Side-chain substitutions in a nanobody designed against an RNA recognition motif

The target was an RNA recognition motif-containing protein from Chitinophagaceae, possibly a single domain of it: MTIQVHNLSADMTDRQLRKIFETFGVVVTATVSRNQFNGRSNRHGLVEMLKLADGENAINSLDRSIIDGKIISVSVSNEY

The starting binder was a nanobody (VHH): EVQLVESGGGLVQAGGSLRLSCVASGIILGNGLKAWYRQPPGNERDWVATIFANLTWLADSVKGRFTVSRDNAKNTLYLQMNSLEPEDTATYYCWDKRYEIWGQGTLVTVSS

Co-folded model of the target and the binder:
Amino acid sequence: MTIQVHNLSADMTDRQLRKIFETFGVVVTATVSRNQFNGRSNRHGLVEMLKLADGENAINSLDRSIIDGKIISVSVSNEY
Amino acid sequence: EVQLVESGGGLVQAGGSLRLSCVASGIILGNGLKAWYRQPPGNERDWVATIFANLTWLADSVKGRFTVSRDNAKNTLYLQMNSLEPEDTATYYCWDKRYEIWGQGTLVTVSS
Repeated sequence: MTIQVHNLSADMTDRQLRKIFETFGVVVTATVSRNQFNGRSNRHGLVEMLKLADGENAINSLDRSIIDGKIISVSVSNEY
Repeated sequence: EVQLVESGGGLVQAGGSLRLSCVASGIILGNGLKAWYRQPPGNERDWVATIFANLTWLADSVKGRFTVSRDNAKNTLYLQMNSLEPEDTATYYCWDKRYEIWGQGTLVTVSS
């Protein structure tokens, strides 16, 4: 299951994003999207979870949570 | 009965320290997402800190002075406040994401 996360803090790293989702199960990949010219965070992340049920639990638990001062949005990715 | 009860507030001089407690009843705090907020007199409620499992985040205005922690054996969330400033004067609230509940608040007054 691929999960999208919006409104991450500018300081969020791939490692921190991974650690948040590892609370729910095995994380295949966790990546913060960044501007290719200056490396600044786009404040958007993609997380791939191994198990569907763990991904669903992560979305339900984290959507609209406040993390590092930002209310994040967490949902099933429709990136195609 | 699901309830969060804050305590430990009071009057303290600038430069002093306080430790706030948030005791949960009717629920087990566990590793779920919890937060501390504060409401200065006449202002809106501001975010102070978040704890989720082993991860913590603090507002820029309190980094280096405040620490958030949890004692699962006592079902209690803590906010350690050091180097207090008059601008820290507020009613402090704890909040639980899973149940979307607030405590009643504990007043902290920092005088010069």

The site joined helical target residues (K19, I20, T23, F24, S61, L62) to strand residues R64 through I67 and the loop residues D63, D68 and G69. Numbering ran sequentially along each chain, without an antibody numbering scheme. All structures and binding outcomes were predicted computationally, not measured. Each step was made on, and compared with, the best design so far, called the incumbent.

Binder L55S was disfavored by the calculation. In CDR2, L55 had rested against target K19 and I20, and the variant had no reliable pose. Serine was probably too short and polar to cover the isoleucine and the hydrocarbon stem of the lysine.

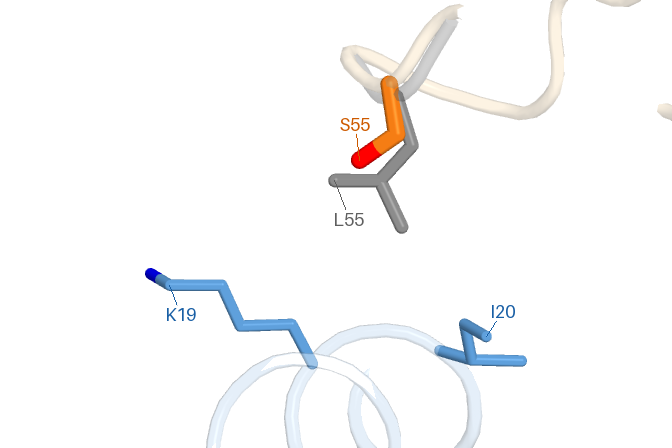
L55S overlaid on the earlier pose near target K19 and I20, with the old side chain gray, the new one orange and target residues blue. Each close-up shows one of several predicted models, with close polar atoms joined by dashes; the description keeps to bonds found in a majority of the models.

With F52R, also in CDR2, predicted affinity fell. The binder's phenylalanine had lain against target I20, T23, F24 and L62, a largely nonpolar patch where an arginine's charge would be costly to bury. The variant could not be placed with confidence.

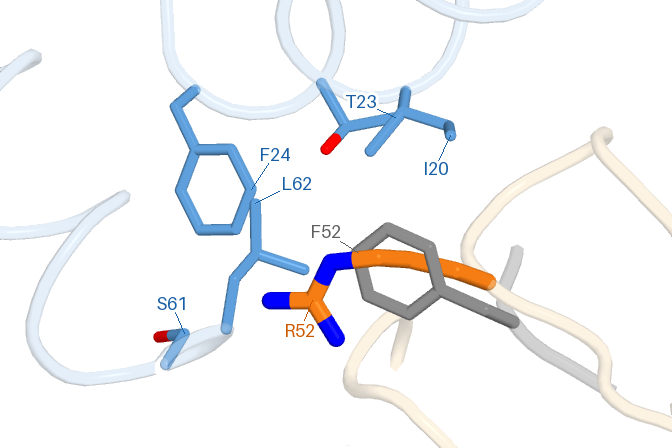
F52R with target I20, T23, F24, S61 and L62.

The pair L33V/T50N was disfavored. Binder L33, in CDR1, had touched target I67, while T50, in CDR2, had hydrogen-bonded to the backbone of target I66. No dependable pose emerged, and the effects of shortening the leucine and introducing a longer polar side chain could not be separated.

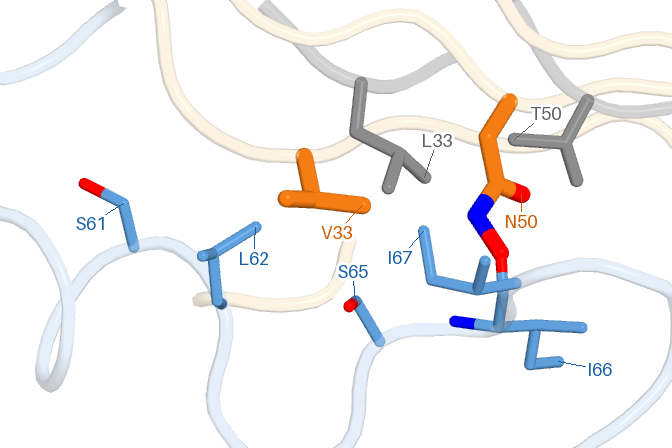
L33V/T50N with target S61, L62, S65, I66 and I67.

F52L/N54H raised predicted affinity sharply and became the incumbent. Binder L52 touched only target F24, and position 54 made no persistent target contact as either residue. Binder K97 also came close to the like-charged target R64. These contacts did not explain the gain. A smaller residue at 52 may have let CDR2 settle better, but neither substitution was tested alone.

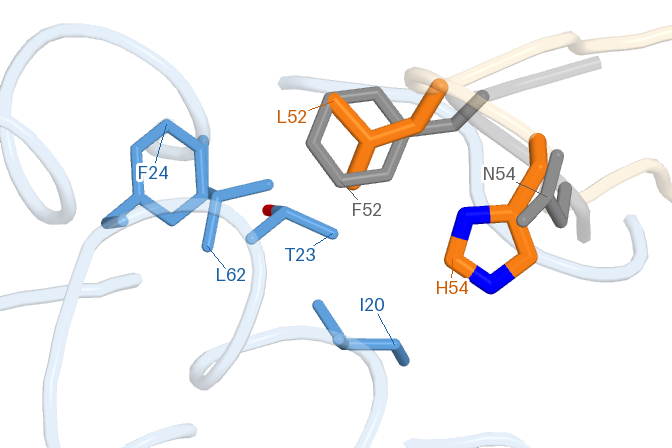
F52L/N54H with target I20, T23, F24 and L62.

L33V on its own was favored and was carried forward. In this background, both leucine and valine at binder position 33 lay against target S65, and the substitution brought binder L52 into contact with target I20. The shorter side chain may have allowed a closer approach. This cast suspicion on T50N in the earlier pair, although the backgrounds differed.

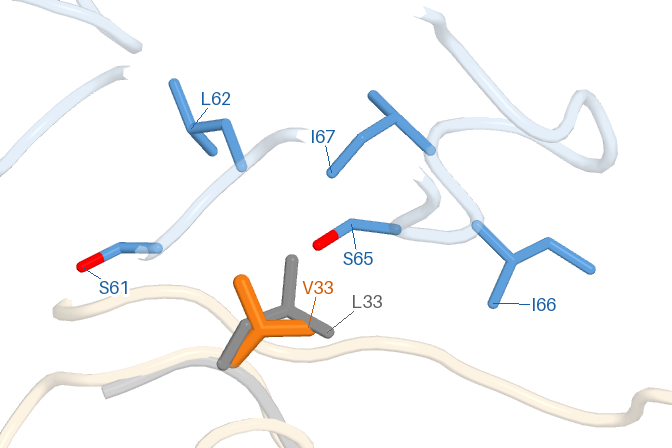
L33V with target S61, L62, S65, I66 and I67.

In CDR3, K97L caused a steep fall in predicted affinity. The binder's lysine had hydrogen-bonded to the backbone of target D63, which a leucine side chain cannot do. The pose became uncertain, suggesting that this edge of the site needed a polar partner.

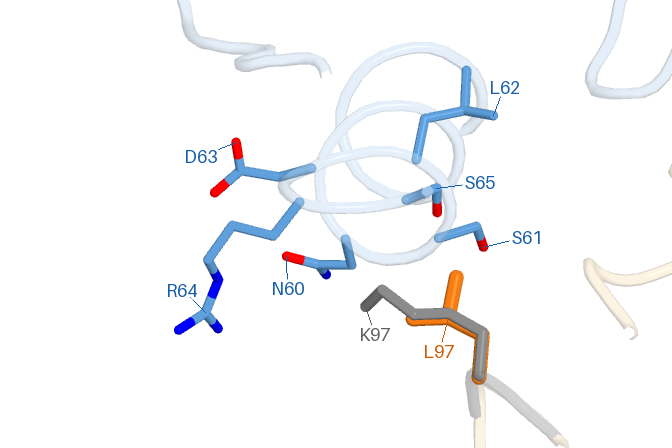
K97L overlaid on the earlier pose near target D63, R64 and S65.

K97V was also disfavored, though less severely. Binder V97 leaned on target S65 and binder T50 gained packing against target I66, but the hydrogen bond to the target D63 backbone was gone. Valine apparently fitted better than leucine without making up for that bond.

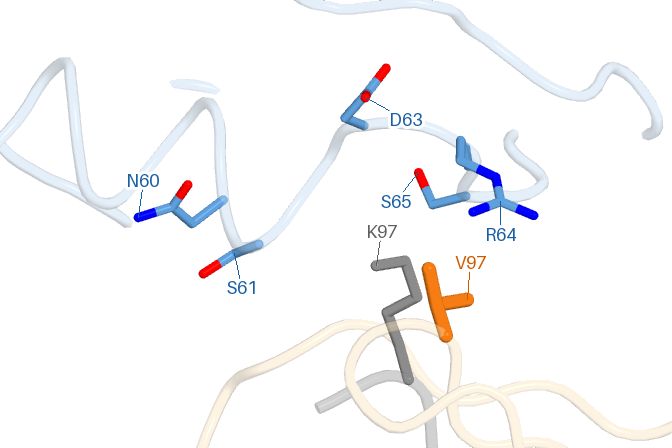
K97V with target N60, S61, D63, R64 and S65.

For L52I, the calculation gave a large drop in predicted affinity. The binder residue exchanged its contact with target I20 for one with I67. Because the two side chains are isomers, shape was the likely cause: isoleucine branches next to the backbone and may have been unable to reach the helix in the same way.

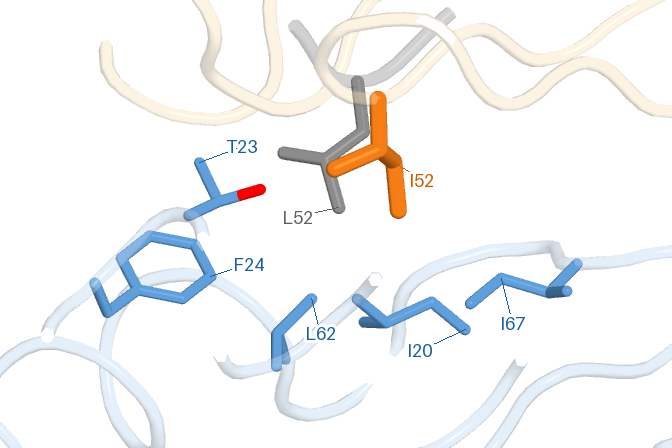
L52I with target I20, T23, F24, L62 and I67.

V33S/W57F was strongly disfavored. Binder V33 had sat against target S65, and W57, in CDR2, had spanned target I20, I67 and D68. Both substitutions reduced side-chain bulk at the interface, and either could have accounted for the lack of a trustworthy pose.

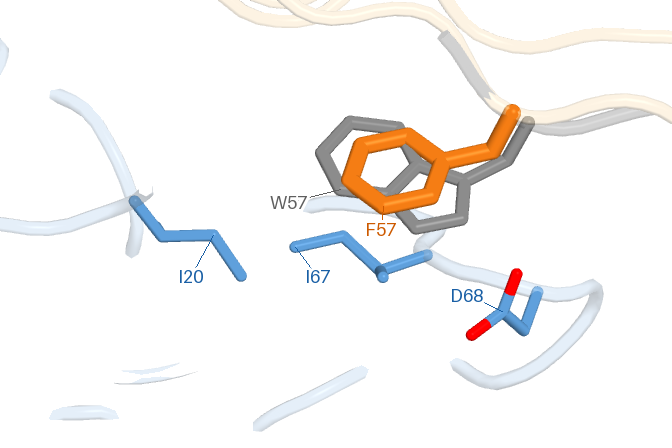
W57F, from the V33S/W57F pair, with target I20, I67 and D68.

Predicted affinity after L55V was far lower. Valine made no lasting contact where the binder's leucine had covered target K19 and I20, and binder L52 also lost I20. New packing of binder K97 against target R64 did not compensate. Together with L55S, this suggested that position 55 needed reach as well as nonpolar character.

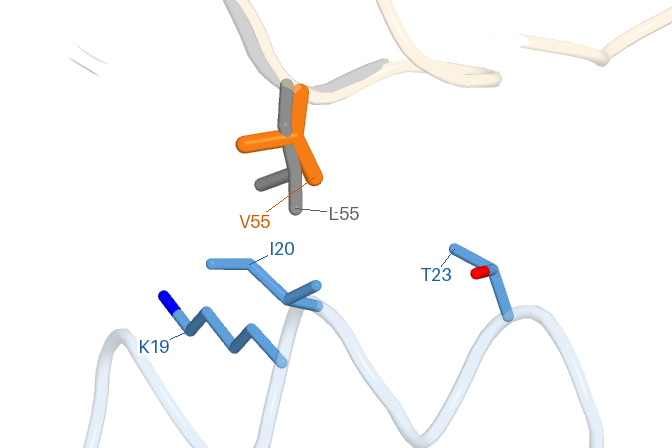
L55V with target K19, I20 and T23.

The calculation weighed heavily against L52A/L55Y. Both binder leucines had touched target I20, with L55 also meeting K19, and the variant had no well-defined pose. Alanine may have left a gap or tyrosine may have crowded the helix; the pair did not distinguish these possibilities.

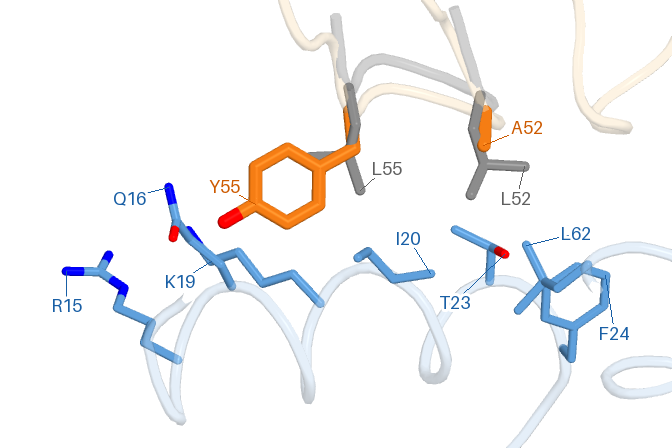
L52A/L55Y with nearby target residues including K19, I20, T23, F24 and L62.

L58Y left predicted affinity essentially unchanged and was not kept. Neither side chain at this CDR2 position engaged the target consistently, which probably explained the tolerance. Binder Y37 gained a contact with target I66, and binder K97 with target R64, without evident benefit.

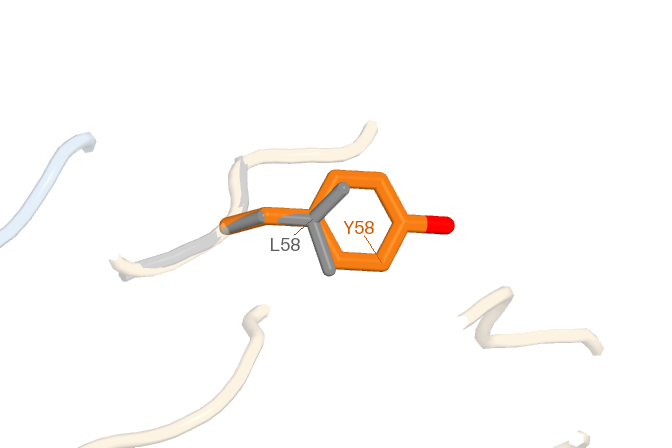
L58Y, with no target residue near enough to be drawn.

With K97H, predicted affinity rose, giving a new incumbent. Binder H97 kept the hydrogen bond to the target D63 backbone, added one to the S65 backbone and lay against R64 and S65. Framework residue Y37 of the binder also met target I66. Histidine plausibly suited this edge because its compact ring can both donate and accept hydrogen bonds and, being mostly neutral, avoids placing a positive charge beside R64.

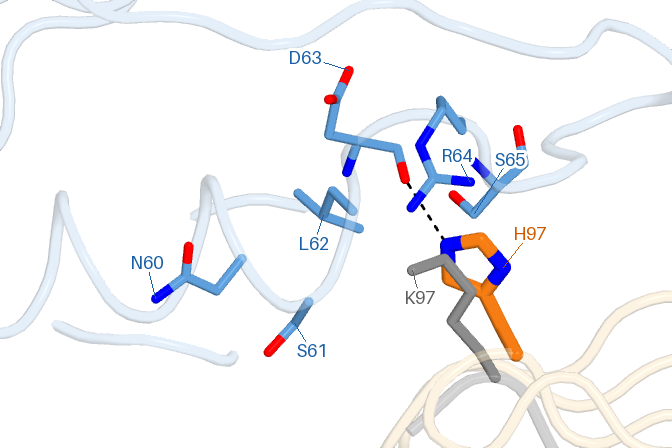
K97H with target L62, D63, R64 and S65.

A53L/L55D lowered predicted affinity substantially, and no credible pose remained. In CDR2, binder A53 had touched target T23, next to the contact of L55 with target K19 and I20. Aspartate might have paired with K19, but it would have put a charge against I20 and removed nonpolar cover. Crowding by the larger residue at 53 was also possible.

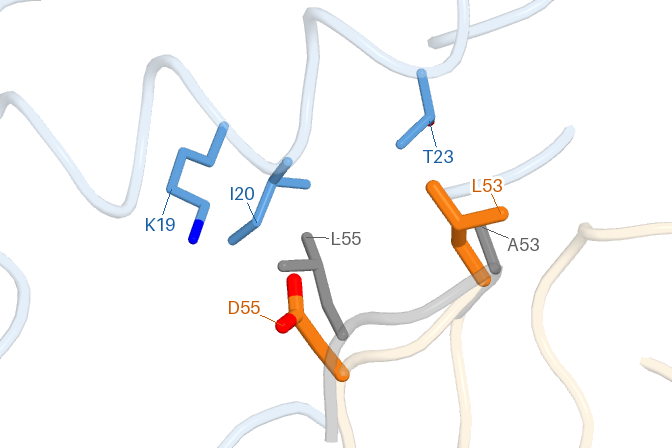
A53L/L55D with target K19, I20 and T23.

H97Y was disfavored by a wide margin. The binder's histidine had bonded to the backbone of target D63 and S65, whereas the tyrosine variant could not be positioned reliably. An aromatic ring with a polar group was evidently not enough; the longer, rigid tyrosine probably held its hydroxyl beyond those partners.

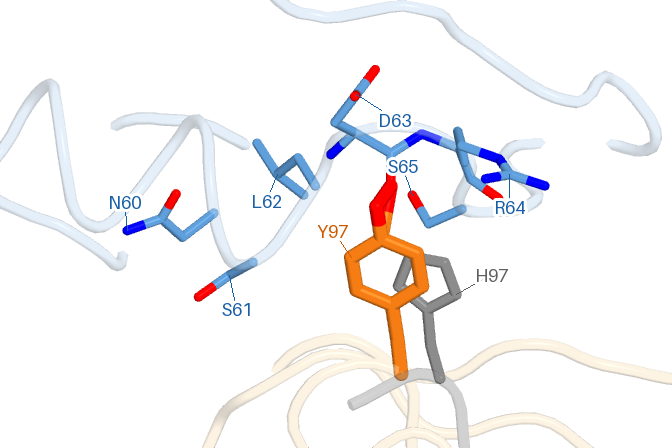
H97Y with target L62, D63, R64 and S65.

Combining W57H/H97N sent predicted affinity far down and left the pose unresolved. The pair shrank the binder ring that had covered target I20, I67 and D68 and replaced the ring that had engaged target D63 through S65. Asparagine can mimic some of histidine's hydrogen bonding, but whether it could do so here was obscured by the change at 57.

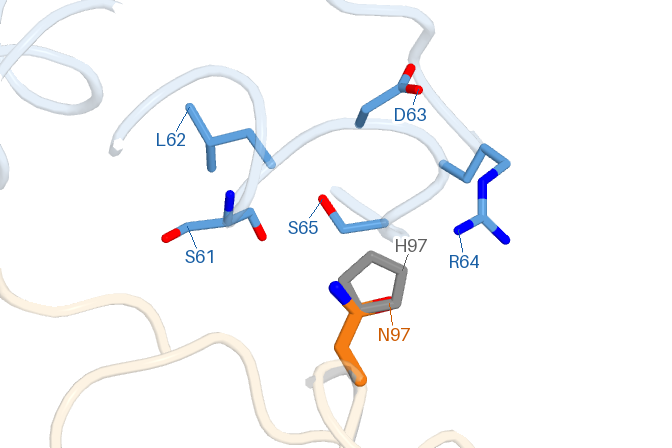
H97N, from the W57H/H97N pair, overlaid on the earlier pose near target D63, R64 and S65.

V33T/L52F was likewise strongly disfavored, with no convincing pose. It added a hydroxyl to the binder residue facing target S65 and restored the original phenylalanine where leucine had met target I20. The result was compatible with a preference for leucine at 52, but the threonine could equally have been responsible.

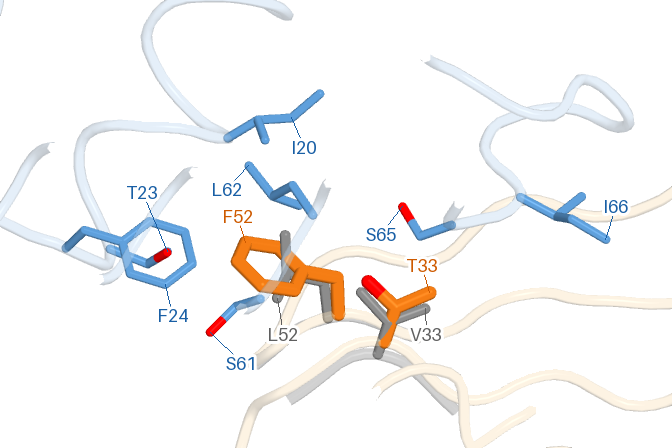
V33T/L52F with target I20, T23, F24, L62, S65 and I66.

T50S reduced predicted affinity. Binder S50 still hydrogen-bonded to the backbone of target I66, so the contacts did not explain the decline. Threonine's methyl group may have helped to orient the hydroxyl or fill the adjacent space.

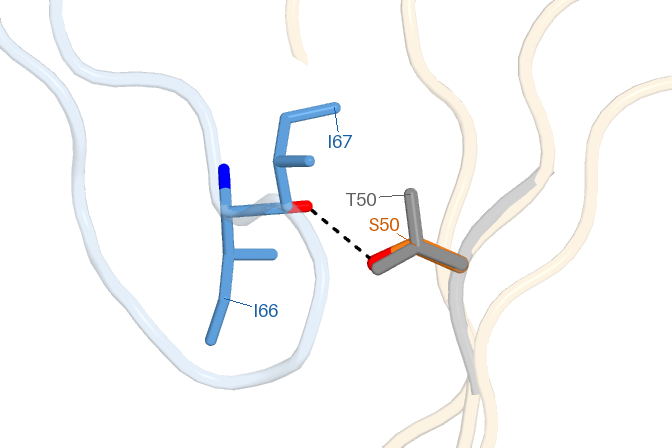
T50S with target I66 and I67.

The CDR3 charge reversal E100K made no appreciable difference to predicted affinity, and the incumbent stayed. Binder E100 had formed a salt bridge with target R64, while K100 made no stable target contact. The bridge therefore seemed to contribute little, as is common for ion pairs exposed to water.

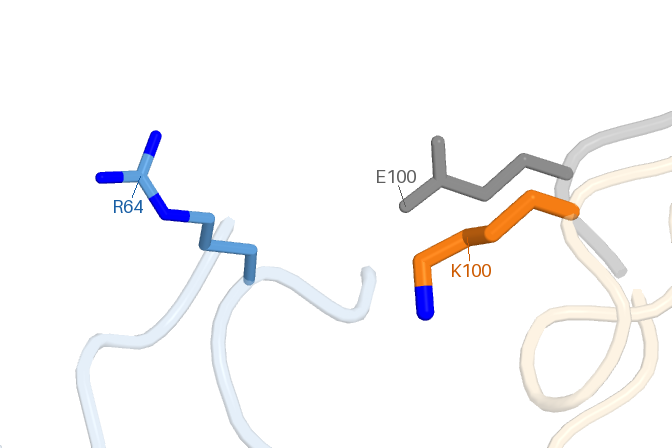
E100K with target R64.

The best design overall carried L33V/F52L/N54H/K97H. It had a confidently modelled interface and was strongly favored over the starting nanobody. Its sequence was: EVQLVESGGGLVQAGGSLRLSCVASGIILGNGVKAWYRQPPGNERDWVATILAHLTWLADSVKGRFTVSRDNAKNTLYLQMNSLEPEDTATYYCWDHRYEIWGQGTLVTVSS

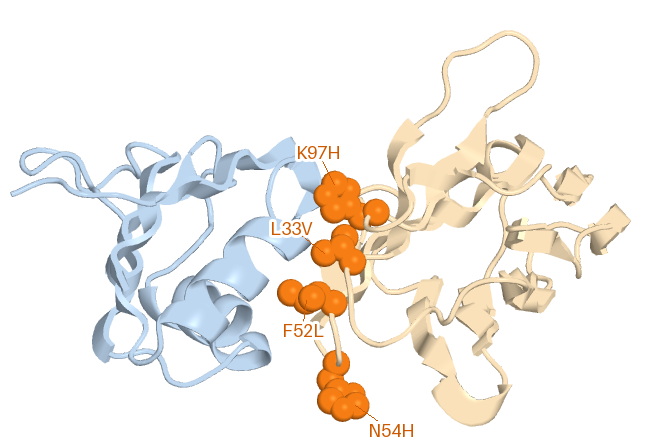
The final complex, with the target pale blue, the binder pale orange and the side chains that differ from the start shown as orange spheres.

Taken together, the predictions favored a binder that covered the target's nonpolar helical patch and hydrogen-bonded to the backbone of the neighboring strand and loop. Over target I20 and K19, they favored leucines at binder positions 52 and 55; even isoleucine at 52 or valine at 55 was costly. Binder W57 bridged target I20, I67 and D68, although its smaller replacements were tested only in pairs. Along the strand, the preferred binder residues were a compact valine at 33 against target S65, threonine at 50 for the I66 backbone, and histidine at 97 for the D63 and S65 backbone. Framework residues Y37 and W47 added contacts around target I66 but were never varied.

The calculation argued against charged, short or differently branched side chains on the I20 patch, and against purely nonpolar or bulky aromatic replacements at binder position 97. Binder positions 58 and 100 tolerated the substitutions tried, and the role of H54 remained unresolved. Side-chain shape and backbone hydrogen bonding appeared to matter more at this site than a salt bridge to target R64.